User: The target is the SMP-LTD domain of Arabidopsis thaliana Synaptotagmin-5.

Target sequence: ERQKLTWLNHHLTKIWPYVDEAASELIKASVEPVLEQYRPAIVASLTFSKLTLGTVAPQFTGVSVIDGDKNGITLELDMQWDGNPNIVLGVKTLVGVSLPIQVKNIGFTGVFRLIFRPLVEDFPCFGAVSVSLREKKKLDFTLKVVGGDISAIPGLSEAIEETIRDAVEDSITWPVRKVIPII

Starting binder: SAELLIKQVRKSLIKNAKYLAMKGKQAKIIADDFAEFIRKGKYLAAIVLLQDLIKRAEYAIEHTDDEEDKRMGKKAIKELNKFIKKTKALQ

Advisor: All structures here are predicted, and each outcome comes from comparing computed interfaces rather than from measurement.

User: In the binder, K55 grazes the target's R177, and R56 rests on its P175 and V176. Could you check whether K55E+R56Q gives the target a stronger partner than the starting design?

Advisor: Yes, a far stronger predicted partner, which becomes the running best. E55 forms salt bridges with the target's R117 and R177, while Q56 keeps the packing on P175 and V176. Removing positive charge and adding an acid beside these arginines probably explains the gain, though neither mutation is tested alone.

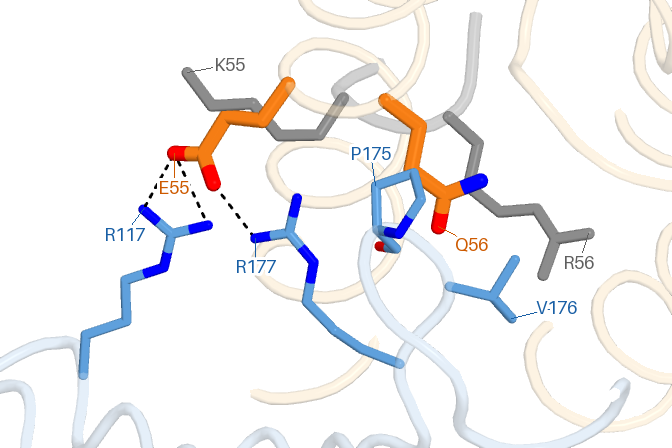
K55E and R56Q are shown with target R117, P175, V176 and R177, with old side chains gray, new ones orange and target residues blue. Here and below, any dashes link polar atoms that lie close in one sampled model; a bond that most other predictions lack is treated as absent in the text.

User: Binder K25 lies against target Y38, and binder A45 against target P181. Is K25F+A45F a better binder, a worse one or equivalent?

Advisor: A worse binder in the prediction, so both mutations are dropped. F25 reaches target V34, Q37, Y38 and D170, and F45 reaches target A128, V179 and P181. However, the binder's I29 leaves target V34 and Q37 for P33. The rings may gain contacts at the cost of their neighbours' fit.

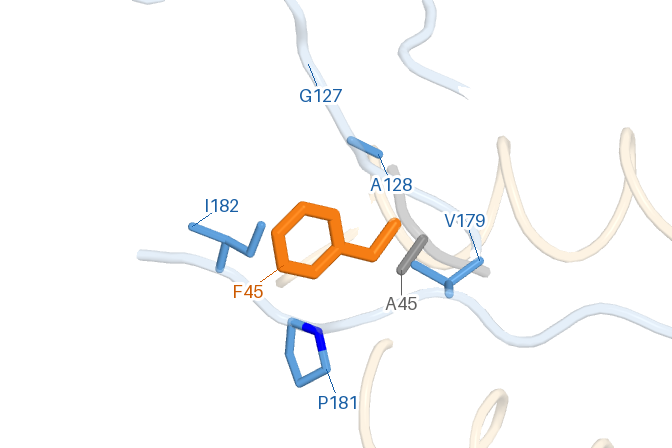
A45F is shown with target G127, A128, V179 and P181.

User: I29, on the binder's second helix, touches target V34 and Q37. Explain what I29V does to binding.

Advisor: It impairs predicted binding, and the running best stands. V29 touches the same target residues, so the contacts do not explain the loss. Valine is a carbon smaller and may fill the space less snugly in this setting.

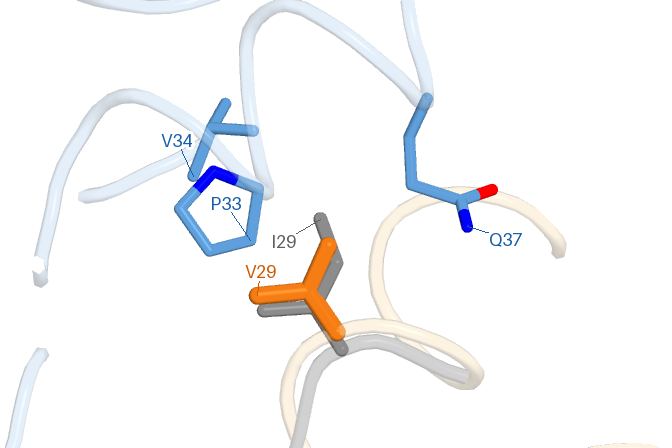
I29V is shown beside target P33, V34 and Q37.

User: Binder I29 again starts against target V34 and Q37, while binder Q51 just brushes target R117. For I29F+Q51E, which way does binding move, if at all?

Advisor: Downward: modelled binding deteriorates, and the pair is set aside. F29 meets target P33 and V34 but no longer Q37, and E51 still only brushes target R117. The ring may fit poorly against this target helix, although this design cannot separate the two mutations.

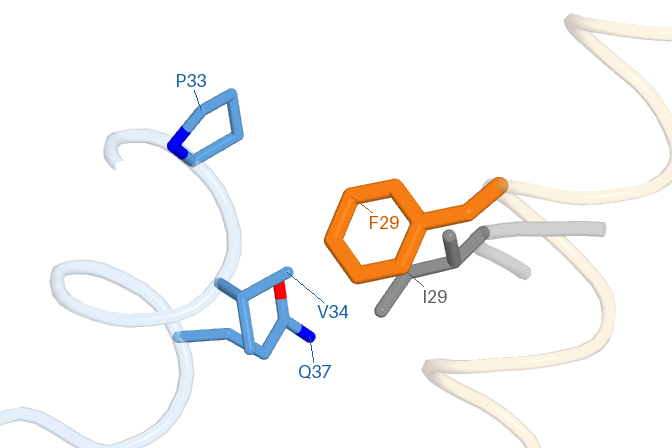
I29F is shown beside target P33, V34 and Q37.

User: Q56, on the binder's third helix, rests on target P175 and V176. Q56N would impair recognition of the target. True?

Advisor: True, recognition is predicted to be impaired, so Q56 stays. N56 keeps target P175 and hydrogen bonds to R177, but loses V176. The binder's Y59 also comes away from target P175. The shorter side chain probably covers this loop less well, and new hydrogen bonding does not appear to compensate.

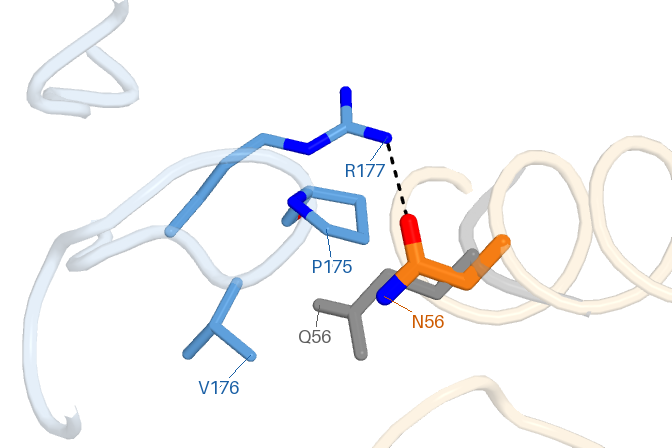
Q56N is shown with target P175, V176 and R177.

User: Binder K23 makes a salt bridge with target D170. Binder D52 bridges to target R117 and R177 and hydrogen bonds to S130. Can you help me understand how K23M+D52S affects recognition?

Advisor: Predicted recognition suffers, and neither mutation is kept. M23 moves to target V34 and Q37. S52 hydrogen bonds to target R117 and touches R177, but loses the bond to S130. Both positions give up their salt bridges, a plausible cost that cannot be assigned to either alone.

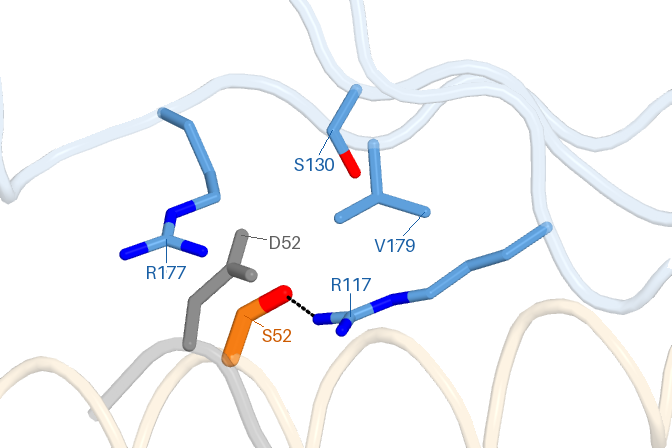
D52S is shown with target R117, S130, R177 and V179.

User: Binder K25 leans on target Y38, and binder K28 skims target Q37. Does K25W+K28T give the target a stronger partner than the running best?

Advisor: No, a weaker one by prediction, so it is discarded. W25 spreads over target V34, Q37, Y38 and D170, while T28 has no lasting contact. The binder's K23 and Q26 lose packing against target D170, and binder I29 loses target V34. As with F25, a large ring here may displace its neighbours, though neither ring is tested alone.

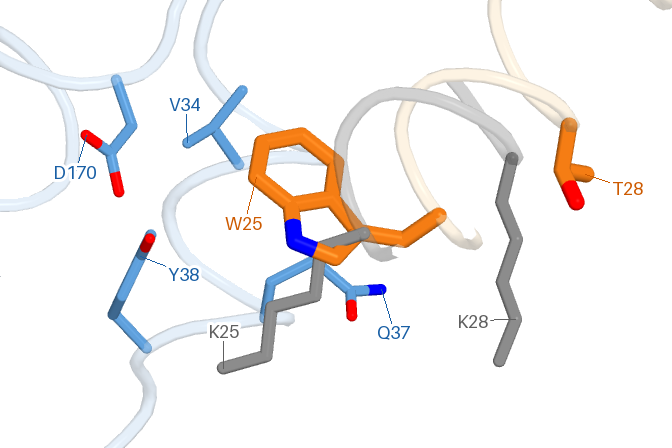
K25W and K28T are shown with target V34, Q37, Y38 and D170.

User: K85 and T87, on the binder's fourth helix, make no stable contact with the target. Evaluate K85E+T87V: better, worse or equivalent?

Advisor: Equivalent in computed binding, and the running best is unchanged. E85 and V87 do not engage the target either, which probably explains why even a charge reversal matters so little.

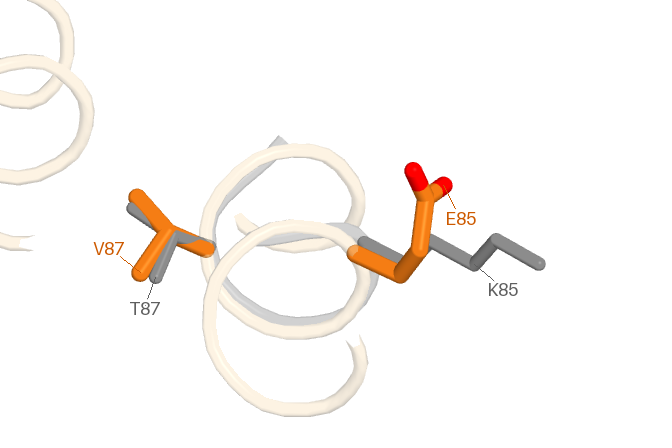
K85E and T87V are shown with no target residue close enough to draw.

User: Binder Q26 touches target D170 and hydrogen bonds to its backbone, and binder A45 sits against target P181. What does Q26A+A45Y do to binding?

Advisor: It greatly impairs predicted binding and is not carried forward. The binder cannot be placed reliably on the target, so there are no new contacts to interpret. Alanine cannot make glutamine's side-chain hydrogen bond, and tyrosine may be too bulky at 45, consistent with the design containing F45. Either or both could be responsible.

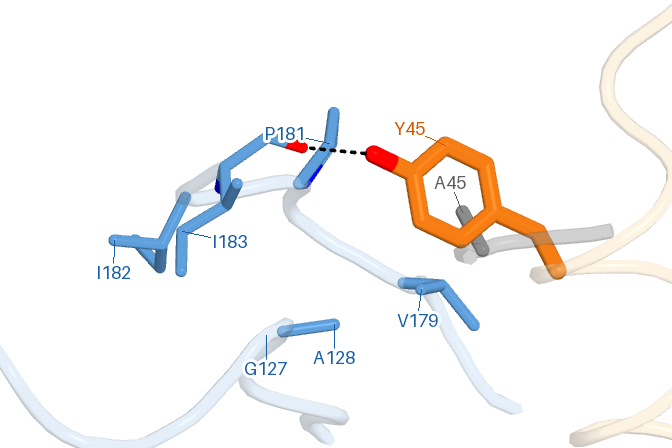
A45Y is shown with target G127, A128, V179, P181 and I183.

User: Binder D52 engages target R117, S130 and R177, and binder Q56 covers target P175 and V176. For D52Q+Q56W, indicate the direction of any change in binding.

Advisor: No clear change is predicted, so D52 and Q56 remain. Q52 loses the salt bridges but hydrogen bonds to target S130 and the R177 backbone, while W56 still covers target P175 and V176. Hydrogen bonding may stand in for charge at 52, or one mutation may offset the other.

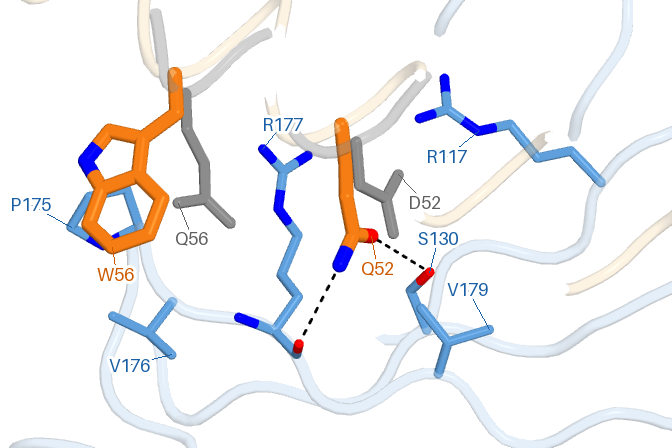
D52Q and Q56W are shown with target R117, S130, P175, V176 and R177.

User: The binder's K23 and D33 form salt bridges with target D170 and K178, respectively. K23R+D33Y would impair recognition. True?

Advisor: Not true; modelled recognition stays about steady, and the running best stands. R23 preserves the bridge to target D170, while Y33 lies against target K178 and hydrogen bonds to it. This suggests that position 33 can do without a negative charge.

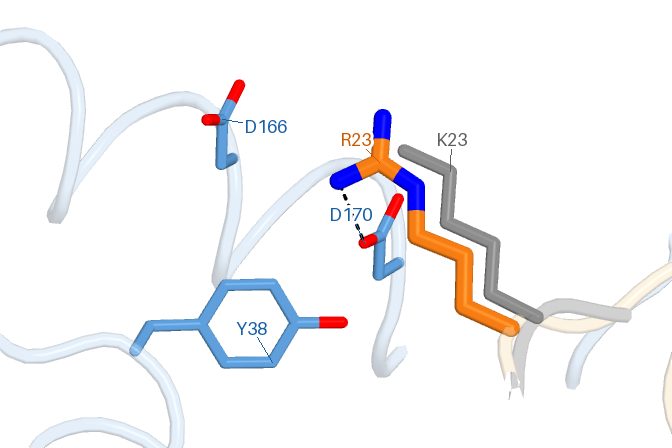
K23R is shown with target Y38, D166 and D170.

User: With binder D33 still paired with target K178, I wonder what D33Q does to recognition.

Advisor: Predicted recognition improves slightly, making this the running best. Q33 hardly reaches target K178. Elsewhere, the binder's Q26 gains contact with target S171 and loses its hydrogen bond to the D170 backbone. These contacts do not clearly explain the gain, but exposed salt bridges often contribute little because water already stabilises their charges.

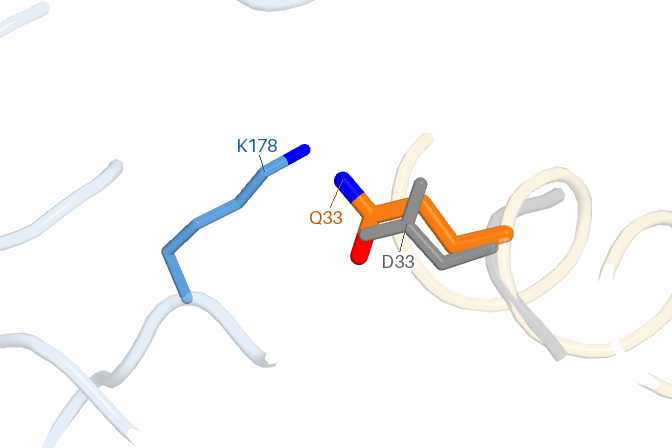
D33Q is shown beside target K178.

User: Binder Q26 now rests on target D170 and S171, and binder I29 on target V34 and Q37. Could you check whether Q26M+I29V makes a stronger partner?

Advisor: Yes, a stronger partner is predicted, and it becomes the running best. M26 keeps target D170 and S171 and adds V34 and Y38, while V29 touches target P33, V34 and Q37. Flexible, nonpolar methionine seems well suited to this partly hydrophobic patch. Since I29V alone did worse earlier, M26 is the likelier source of the gain, though the two may work together.

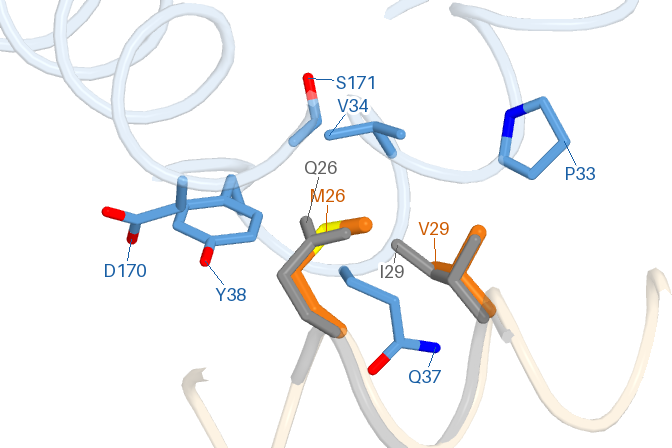
Q26M and I29V are shown with target P33, V34, Q37, Y38, D170 and S171.

User: I14, on the binder's first helix, has no persistent target contact. Is I14L better, worse or equivalent?

Advisor: Equivalent in predicted binding, so I14 stays. L14 also stays off the interface, and although the binder's E55 gains packing against target R177, this conservative swap appears to matter little.

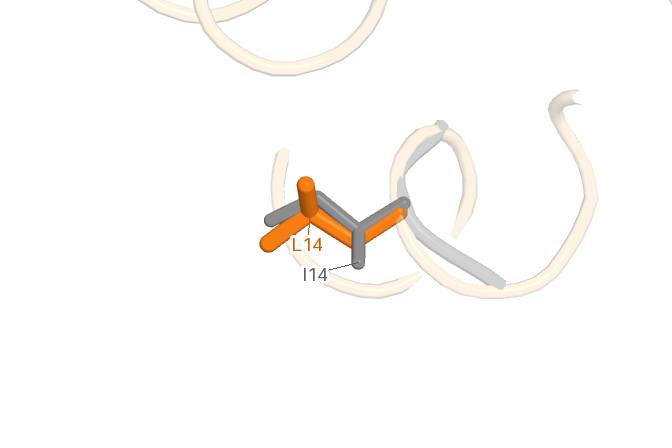
I14L is shown with no target residue near enough to draw.

User: A89, on the binder's fourth helix, has no regular contact with the target. Explain what A89K does to binding.

Advisor: It leaves computed binding essentially unchanged and is not kept. K89 finds no target partner, so its charge is probably too remote to count.

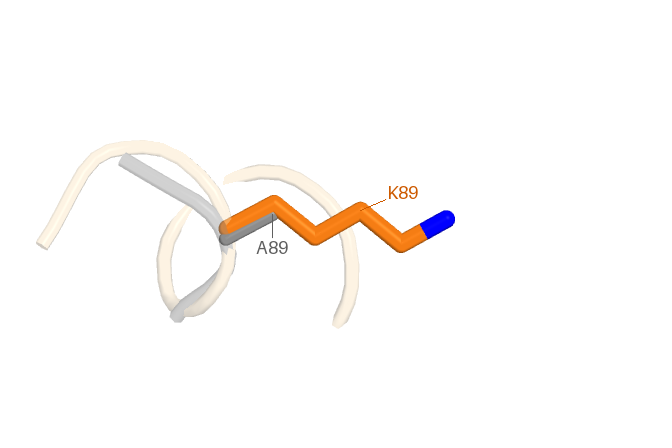
A89K is shown without any nearby target residue.

User: Binder Q51 only brushes target R117. For Q51E alone, in which direction does binding change, if any?

Advisor: In neither direction appreciably, according to the prediction, so Q51 stays. E51 does form a salt bridge with target R117. The binder's D52 and E55 already pair with that arginine, so another acid may have little to add.

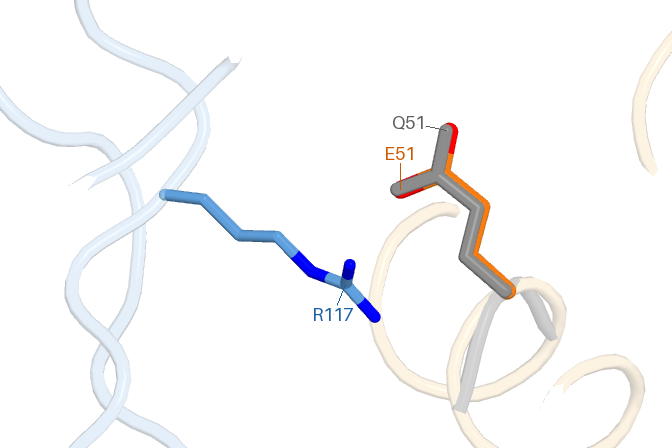
Q51E is shown beside target R117.

User: Which design is best overall, and what does this target want from a binder?

Advisor: The best carries Q26M+I29V+D33Q+K55E+R56Q. It is predicted to bind far better than the start, with a confidently modelled interface.

Its sequence is: SAELLIKQVRKSLIKNAKYLAMKGKMAKVIADQFAEFIRKGKYLAAIVLLQDLIEQAEYAIEHTDDEEDKRMGKKAIKELNKFIKKTKALQ

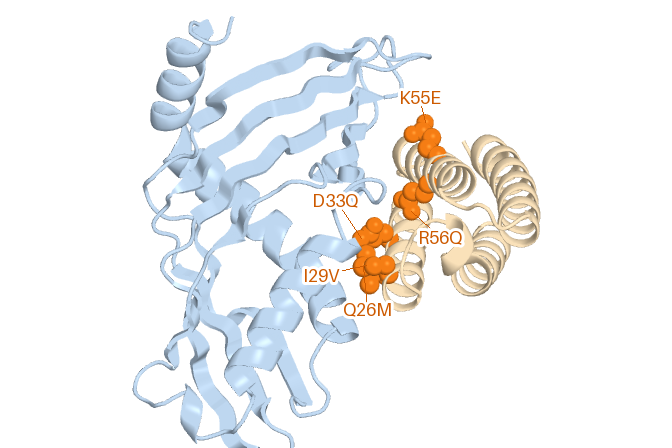
The whole final complex is shown with the target pale blue, the binder pale orange and side chains that differ from the start as orange spheres.

The predictions favor an acidic face on the binder's third helix opposite target R117 and R177, supplied by D52 and E55. At binder position 56, they favor a side chain long enough to cover target P175 and V176, such as glutamine. Binder F37, L44, A45 and V48 provide nonpolar packing around target G127, A128, V179 and P181, and binder Y59 rests on target P175, though of these only A45 is varied.

On the second helix, the predictions favor methionine at 26 together with valine at 29, against the target helix bearing V34 and Y38. Position 33 needs no acid, and lysine or arginine at 23 appears to suit target D170.

They argue against aromatic rings at binder positions 25, 29 and 45, alanine at 26, and K23M+D52S, although all of that evidence comes from paired mutations. They also disfavor shortening Q56 to asparagine, or I29 to valine on its own. An extra acid at 51 and mutations away from the interface bring no expected gain in binding.